Student: The target is a putative nucleotidyltransferase: MQVEELRNIILKALSDLNIQKVILFGSYSKGCQTSDSDIDLLVVTNDDFMPDSFMQKMAIKTKISKALGVLREVSDIDLIVHTKPMYERFLKLDSGFKRELLKTGTILYEANNA

The starting nanobody, numbered sequentially like the target, is: EVQLVESGGGLVQPGGSLRLSCAASGFSFTSRDVIGWVRRAPGKGEELVARLFILFGVTSYADSVKGRFTISADISKNTAYLQMNSLRVEDTAVYYCAKVGGKRVLYLEGFAYWGQGTLVTVSS

The two are predicted to dock like this:
Amino acid sequence: MQVEELRNIILKALSDLNIQKVILFGSYSKGCQTSDSDIDLLVVTNDDFMPDSFMQKMAIKTKISKALGVLREVSDIDLIVHTKPMYERFLKLDSGFKRELLKTGTILYEANNA
Amino acid sequence: EVQLVESGGGLVQPGGSLRLSCAASGFSFTSRDVIGWVRRAPGKGEELVARLFILFGVTSYADSVKGRFTISADISKNTAYLQMNSLRVEDTAVYYCAKVGGKRVLYLEGFAYWGQGTLVTVSS
């Protein structure tokens, strides 16, 4: 499956949600996926708050996870969900994951002038 | 016996249109199927020209046919279609219908069922 097809599937699934950014990473982003590969996604919502409890984090993730439910019927999805402040904090970290995401990740969607 | 049977090929002038059909026999298309149209031109390899992910209602096209070809399916008639408009001489090929389903729906290397092909000739 081409990345553009996966992009269109994901964006259609998320079309009713207020999303800032969607990044594909892992094997699909690198073009080395197999039939057993997970789809690895980072989704940034347009929320402006920093979650301050586990339950608030789970609520944000659950909303995105439910929207992707049809895609989960045919593929495993590894999903990371950030609000805008969470993503900004993530970008300030010096982590191997951040560096790999920025180097090899594919931006499937980014809201203009968000 | 499980078969995909293509029809609708033939001789057409440049700028013309054809609609190819792909009927499933011995099984039914489901919403979990991915249907593709693959063509093989004389002296060339196989080219995936169109794909339909039925479950998601998502289509994709090769750059060479984008804007001219449209893939669709009617599950109730157990048939897939390729509408080909503004045909060009370079569209001359044998066109094959293919499908995959199940967990491999997001993975291309595994069209599990193929038709016998229908010849499209575009010539003045």

All structures and changes in binding here are predictions, not measurements.

In which direction does the binder replacement L106F shift affinity?

Tutor: Downward; affinity likely drops. Leu106, in the binder's CDR3 loop, rests against the target's Met1, Leu71 and Val74. With phenylalanine, no reliable pose emerges, so the ring may be hard to accommodate in this arrangement. Leucine stays.

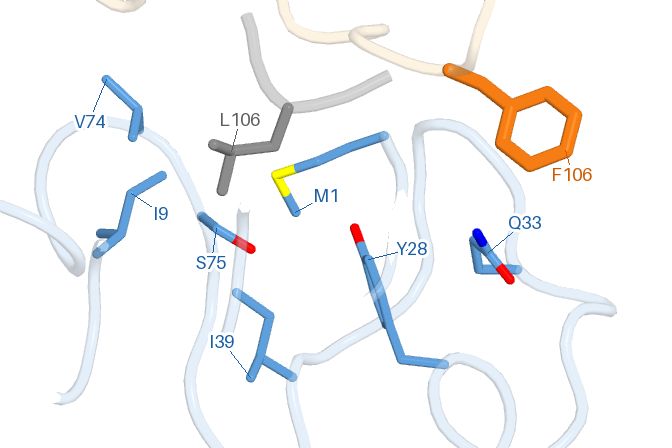
L106F overlaid on the earlier pose near target Met1 and Val74, with the old side chain gray, the new one orange and target residues blue. The close-ups each come from a single predicted structure, whose polar contacts are dashed; the description keeps to bonds found in a majority of the models.

Student: Is Y107W likely to strengthen binding?

Tutor: No, it is probably neutral. Tyr107 in CDR3 lies against the target's loop residues Thr34 and Ser35. Tryptophan spreads further, reaching target Tyr28 and Ile39 and hydrogen bonding to Ser75. Binder Arg104 gains a salt bridge to target Asp76, while binder Leu108 leaves target Met1. The broader contact brings no clear benefit, so tyrosine stays.

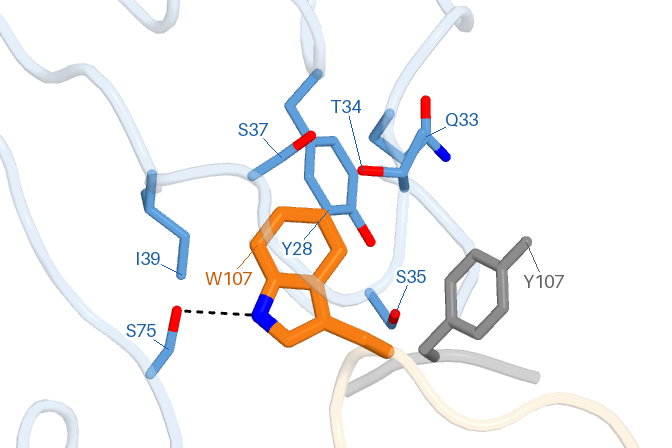
Y107W beside target Tyr28, Thr34, Ser35 and Ser75.

Student: Would you expect F56Y to destabilise the complex?

Tutor: Yes, the complex is likely destabilised. Phe56 in CDR2 sits among the target's Ile9, Val70, Leu71 and Val74, and the variant cannot be placed with confidence. Burying a hydroxyl in that hydrophobic patch is plausibly costly, and phenylalanine is kept.

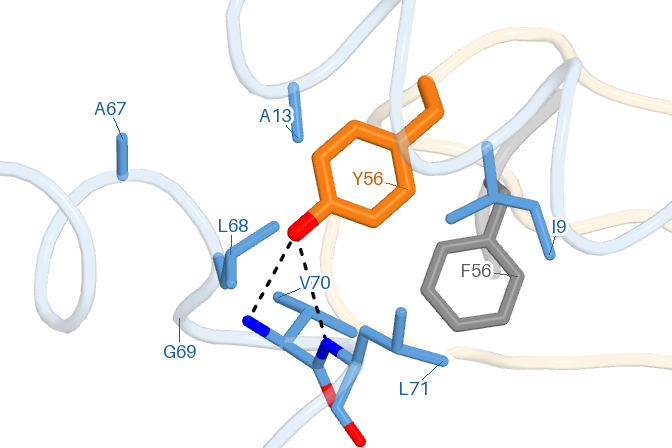
F56Y among target Ile9, Val70 and Leu71.

Student: Would Y107R be a gain or a loss for binding?

Tutor: Neither, as predicted. Arginine gives up tyrosine's contact with target Thr34 but hydrogen bonds to the backbone of Ser35 and Ser37, while binder Arg104 pairs with target Asp36. These polar contacts may simply make up for the ring. The running best is unchanged.

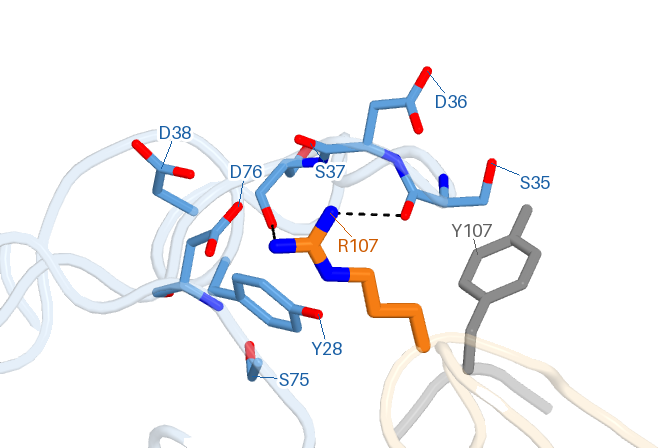
Y107R beside target Ser35, Asp36 and Ser37.

Student: Is the L55Y variant predicted to improve on the running best?

Tutor: Yes, it is an improvement. Both side chains at this CDR2 position touch target Val70, but the pose shifts. Binder Val105 gains a backbone hydrogen bond with target Val74, binder Phe56 trades target Val74 for Ala13, and binder Leu106 leaves target Met1 and Val74. The benefit may come from this reseating. Tyr55 is carried forward.

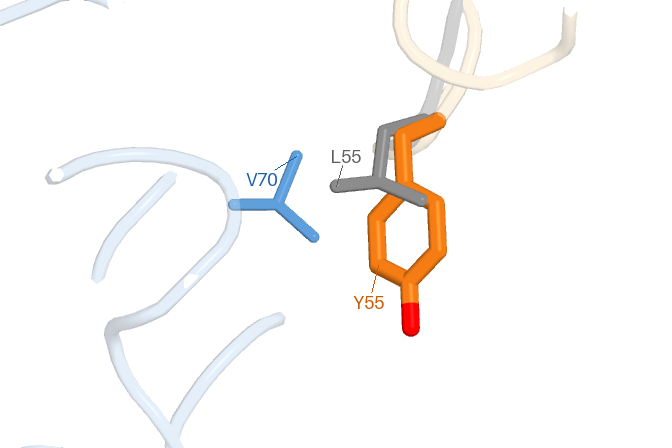
L55Y at target Val70, with the old binder overlaid on the new pose.

Student: Which way does Y107Q move affinity?

Tutor: Downward, most likely. In the shifted pose, binder Tyr107 lies against target Tyr28, Thr34 and Ser35, hydrogen bonding to Tyr28 and the Thr34 backbone. Glutamine yields no dependable pose, perhaps because it is too small to span that surface, and is not kept.

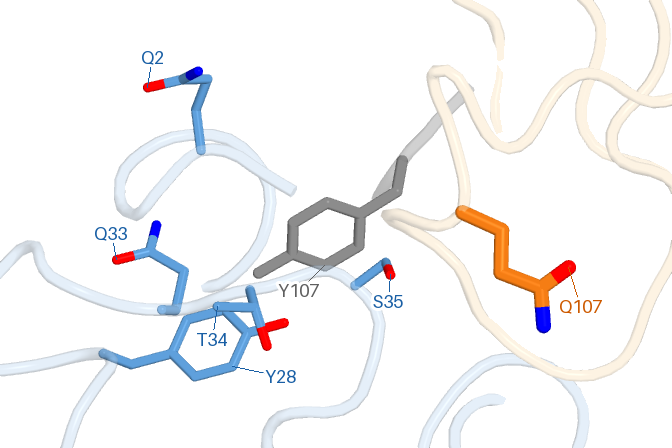
Y107Q near target Tyr28, Thr34 and Ser35.

Student: With Tyr55 in the binder, would Y107W destabilise the complex?

Tutor: No, the complex is likely stabilised. Tryptophan keeps the hydrogen bond to target Tyr28 and extends the packing to Gln2 and Gln33. Binder Lys66 also gains a salt bridge with target Glu4. This replacement is neutral in the starting design, so the shifted pose seems to make better use of the larger ring. Trp107 is adopted.

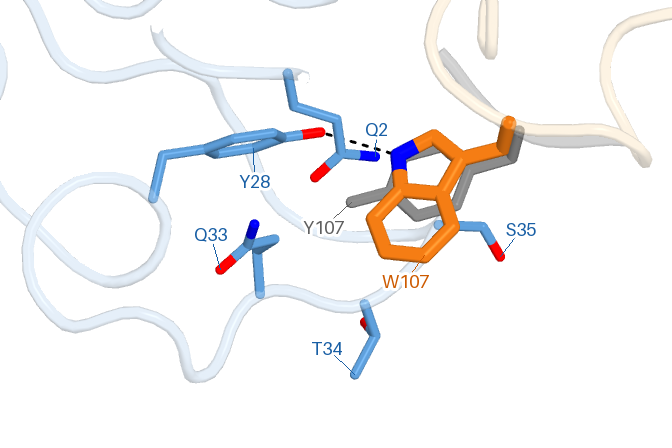
Y107W beside target Gln2, Tyr28 and Gln33.

Student: Is L106I a gain or a loss?

Tutor: A large predicted loss. Binder Leu106 now nestles among target Gln2, Glu5, Leu6 and Tyr28, with its backbone hydrogen bonded to Gln2. Isoleucine leaves the pose uncertain; its branch next to the backbone may fit poorly here. Leucine is retained.

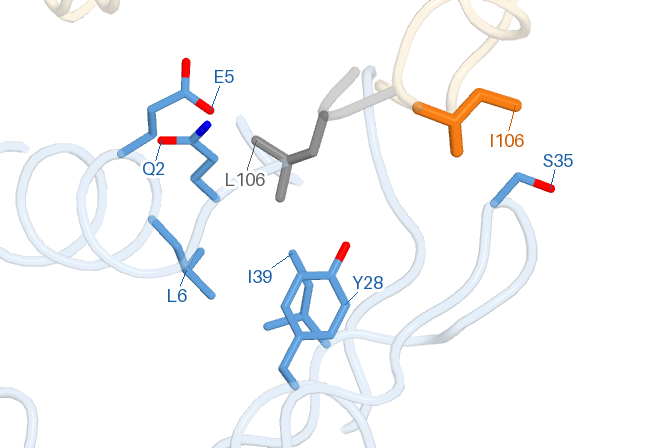
L106I among target Gln2, Glu5, Leu6 and Tyr28.

Student: Does V100I improve on the running best?

Tutor: No, it is predicted to be a large step backward. Val100 in CDR3 only grazes target Val74, and isoleucine makes no lasting contact. Binder Lys103 loses its hold on target Arg72, Val74 and Ser75, suggesting that the extra bulk disturbs the loop's shape. Valine stays.

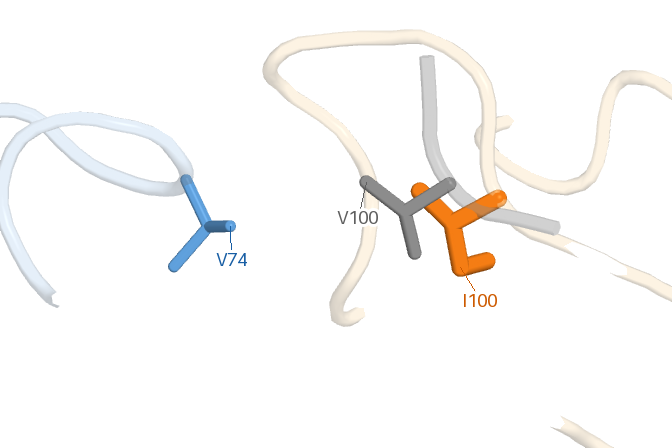
V100I near target Val74.

Student: In which direction does F53L shift affinity?

Tutor: Downward; affinity likely drops sharply. Phe53 in CDR2 presses on Ile9 in a target helix, and the leucine variant has no convincing pose. Leucine is hydrophobic too, so the ring's reach or flat shape probably matters. Phenylalanine remains.

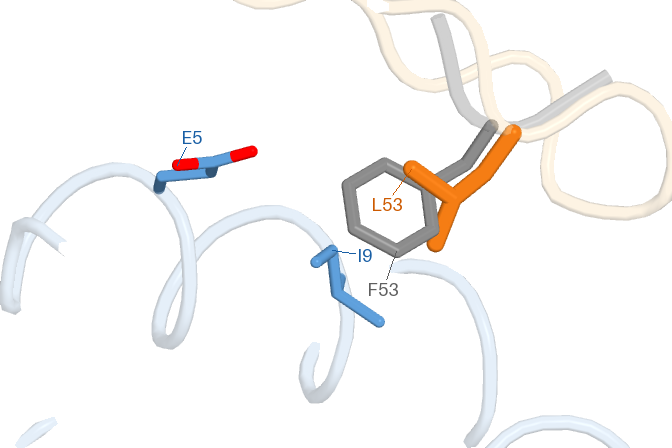
F53L beside target Glu5 and Ile9.

Student: Is W107G likely to strengthen binding?

Tutor: No, it probably weakens it. Glycine has no side chain to cover target Gln33, Thr34 and Ser35 or bond to Tyr28. The pose shifts, and although binder Arg104 pairs with target Asp76, binder Lys103 and Val105 lose their hydrogen bonds to the target backbone. Tryptophan, which may help brace the loop, stays.

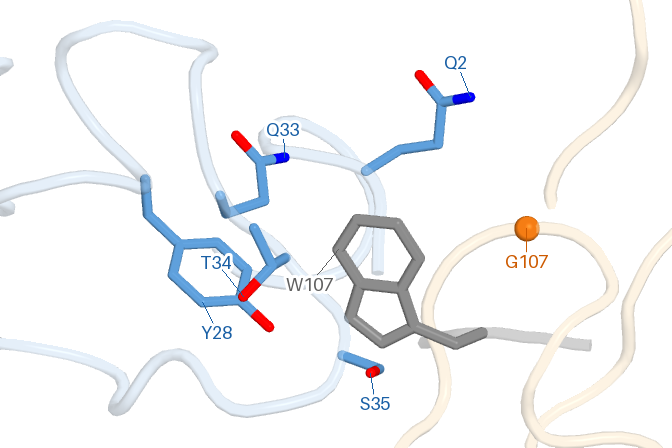
W107G near target Tyr28, Gln33, Thr34 and Ser35.

Student: Would you expect R32F to destabilise the complex?

Tutor: Yes, it is likely destabilised severely. Arg32 in CDR1 touches target Val70 and forms a salt bridge with Glu73. Phenylalanine cannot pair with that acid, which may explain why no trustworthy pose appears. Arginine is kept.

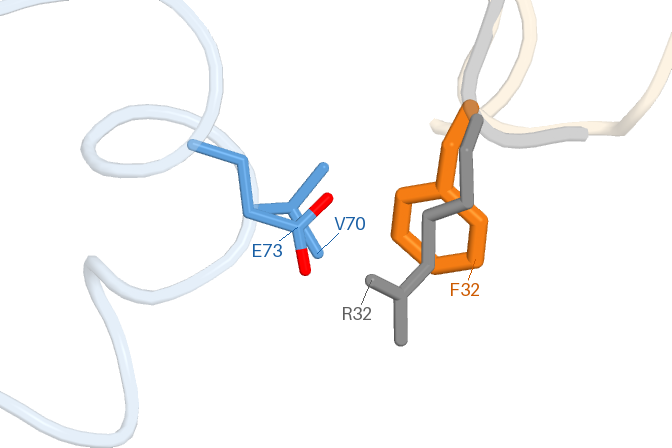
R32F overlaid on the earlier pose beside target Val70 and Glu73.

Student: Would L106E be a gain or a loss for binding?

Tutor: A large loss is expected, and the variant's placement is unclear. In leucine's place, glutamate would bring a negative charge against the target's hydrophobic Leu6 and acidic Glu5, probably an unfavorable setting on both counts. It is not adopted.

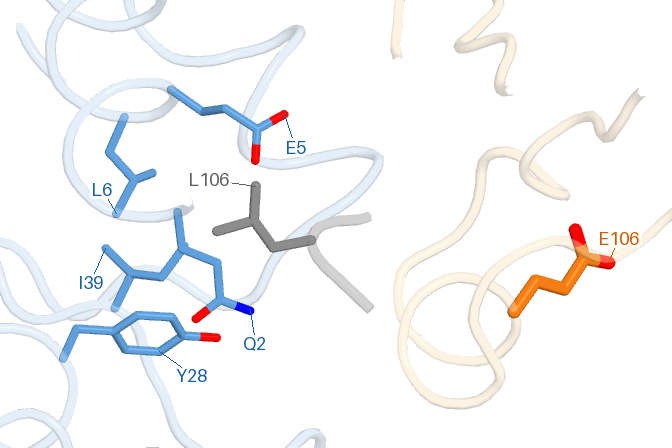
L106E overlaid on the earlier pose near target Glu5, Leu6 and Tyr28.

Student: Is W107F predicted to improve on the running best?

Tutor: No, it is roughly equal. Phenylalanine loses the contact with target Gln2 and the hydrogen bond to Tyr28, but lies against Tyr28, Gln33, Thr34 and Ser35. Aromatic packing therefore seems able to do without that bond. Tryptophan remains.

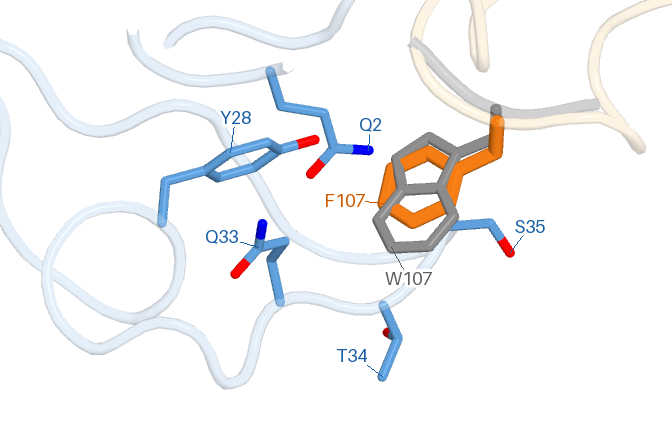
W107F against target Tyr28, Gln33, Thr34 and Ser35.

Student: With Tyr55 and Trp107 in the binder, which way does L106F shift affinity?

Tutor: Upward; affinity likely rises. Phenylalanine keeps leucine's contacts with target Gln2, Glu5 and Leu6, and trades Tyr28 for the hydrophobic Ile9 and Ile39. The same replacement hurts the starting design, but this position now faces different neighbors, which apparently leave room for a ring. Phe106 is carried forward.

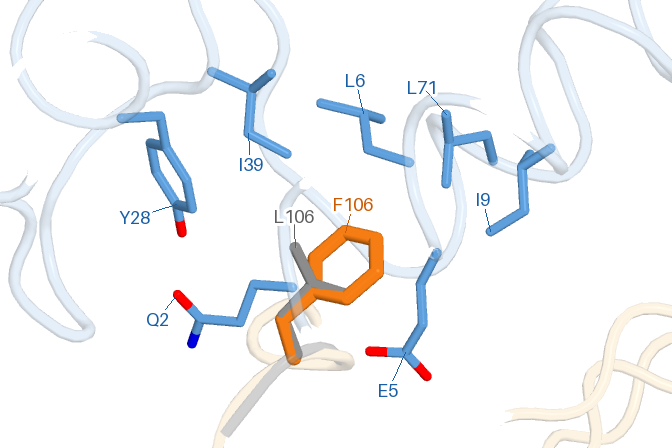
L106F among target Gln2, Leu6, Ile9 and Ile39.

Student: Is R32K likely to strengthen binding?

Tutor: No, it is probably neutral. Lysine preserves the salt bridge to target Glu73 and touches Val70, while binder Lys103 gains a salt bridge with target Asp76. Taken with R32F, this suggests that positive charge is what counts here. Arginine stays.

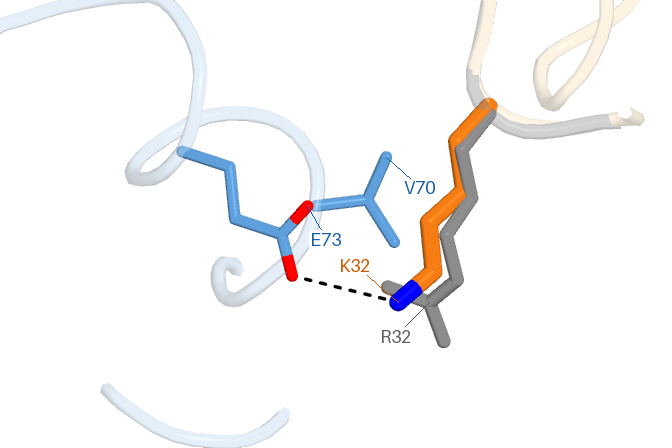
R32K beside target Val70 and Glu73.

Student: Would R51H destabilise the complex?

Tutor: Yes, it is likely destabilised greatly. Arg51 in CDR2 forms a salt bridge with target Glu5. Histidine, shorter and mostly uncharged, touches Glu5 and hydrogen bonds to it, but binder Ser60 loses its own bond to that residue. New contacts from binder Phe53 and Phe56 apparently cannot compensate, and arginine is retained.

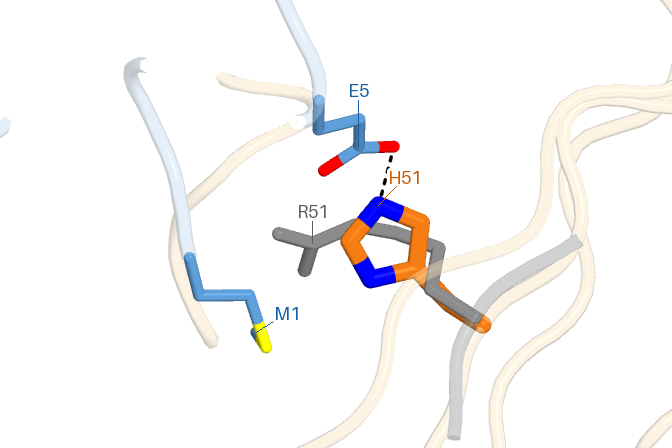
R51H near target Met1 and Glu5.

Student: Which design ranks best overall?

Tutor: The one combining L55Y, Y107W and L106F, which has a confidently modelled interface and is predicted to bind far better than the start: EVQLVESGGGLVQPGGSLRLSCAASGFSFTSRDVIGWVRRAPGKGEELVARLFIYFGVTSYADSVKGRFTISADISKNTAYLQMNSLRVEDTAVYYCAKVGGKRVFWLEGFAYWGQGTLVTVSS

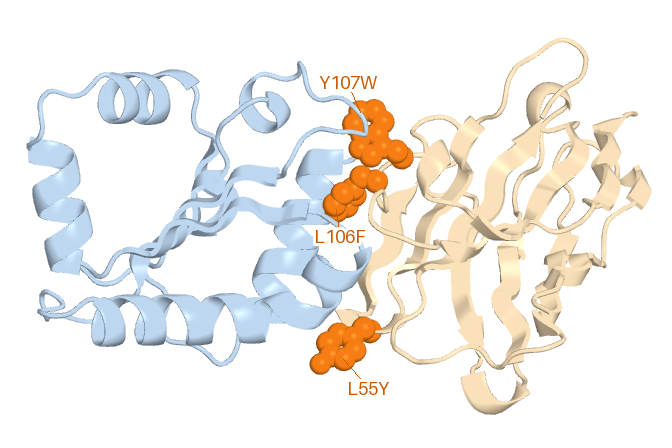
The final complex, with the target pale blue, the binder pale orange and binder Tyr55, Phe106 and Trp107 as orange spheres.

Student: What does this target want from a binder?

Tutor: The predictions favor aromatic packing flanked by positive charges. Binder Phe53, Tyr55 and Phe56 cover the target's helical patch around Ile9, Val70 and Leu71. Binder Phe106 reaches target Leu6 and Ile39, while tryptophan or phenylalanine at binder position 107 covers the target loop from Gln33 to Ser35. The gains at 106 and 107 appear only in designs already carrying Tyr55, so they probably depend on the pose. Target Glu5 favors arginine at binder position 51, and target Glu73 accepts arginine or lysine at binder position 32.

In the binder, the predictions argue against removing either charge, replacing the ring at 53 with leucine, adding a hydroxyl at 56, enlarging Val100 to isoleucine, placing isoleucine or glutamate at 106, and shrinking 107 to glutamine or glycine.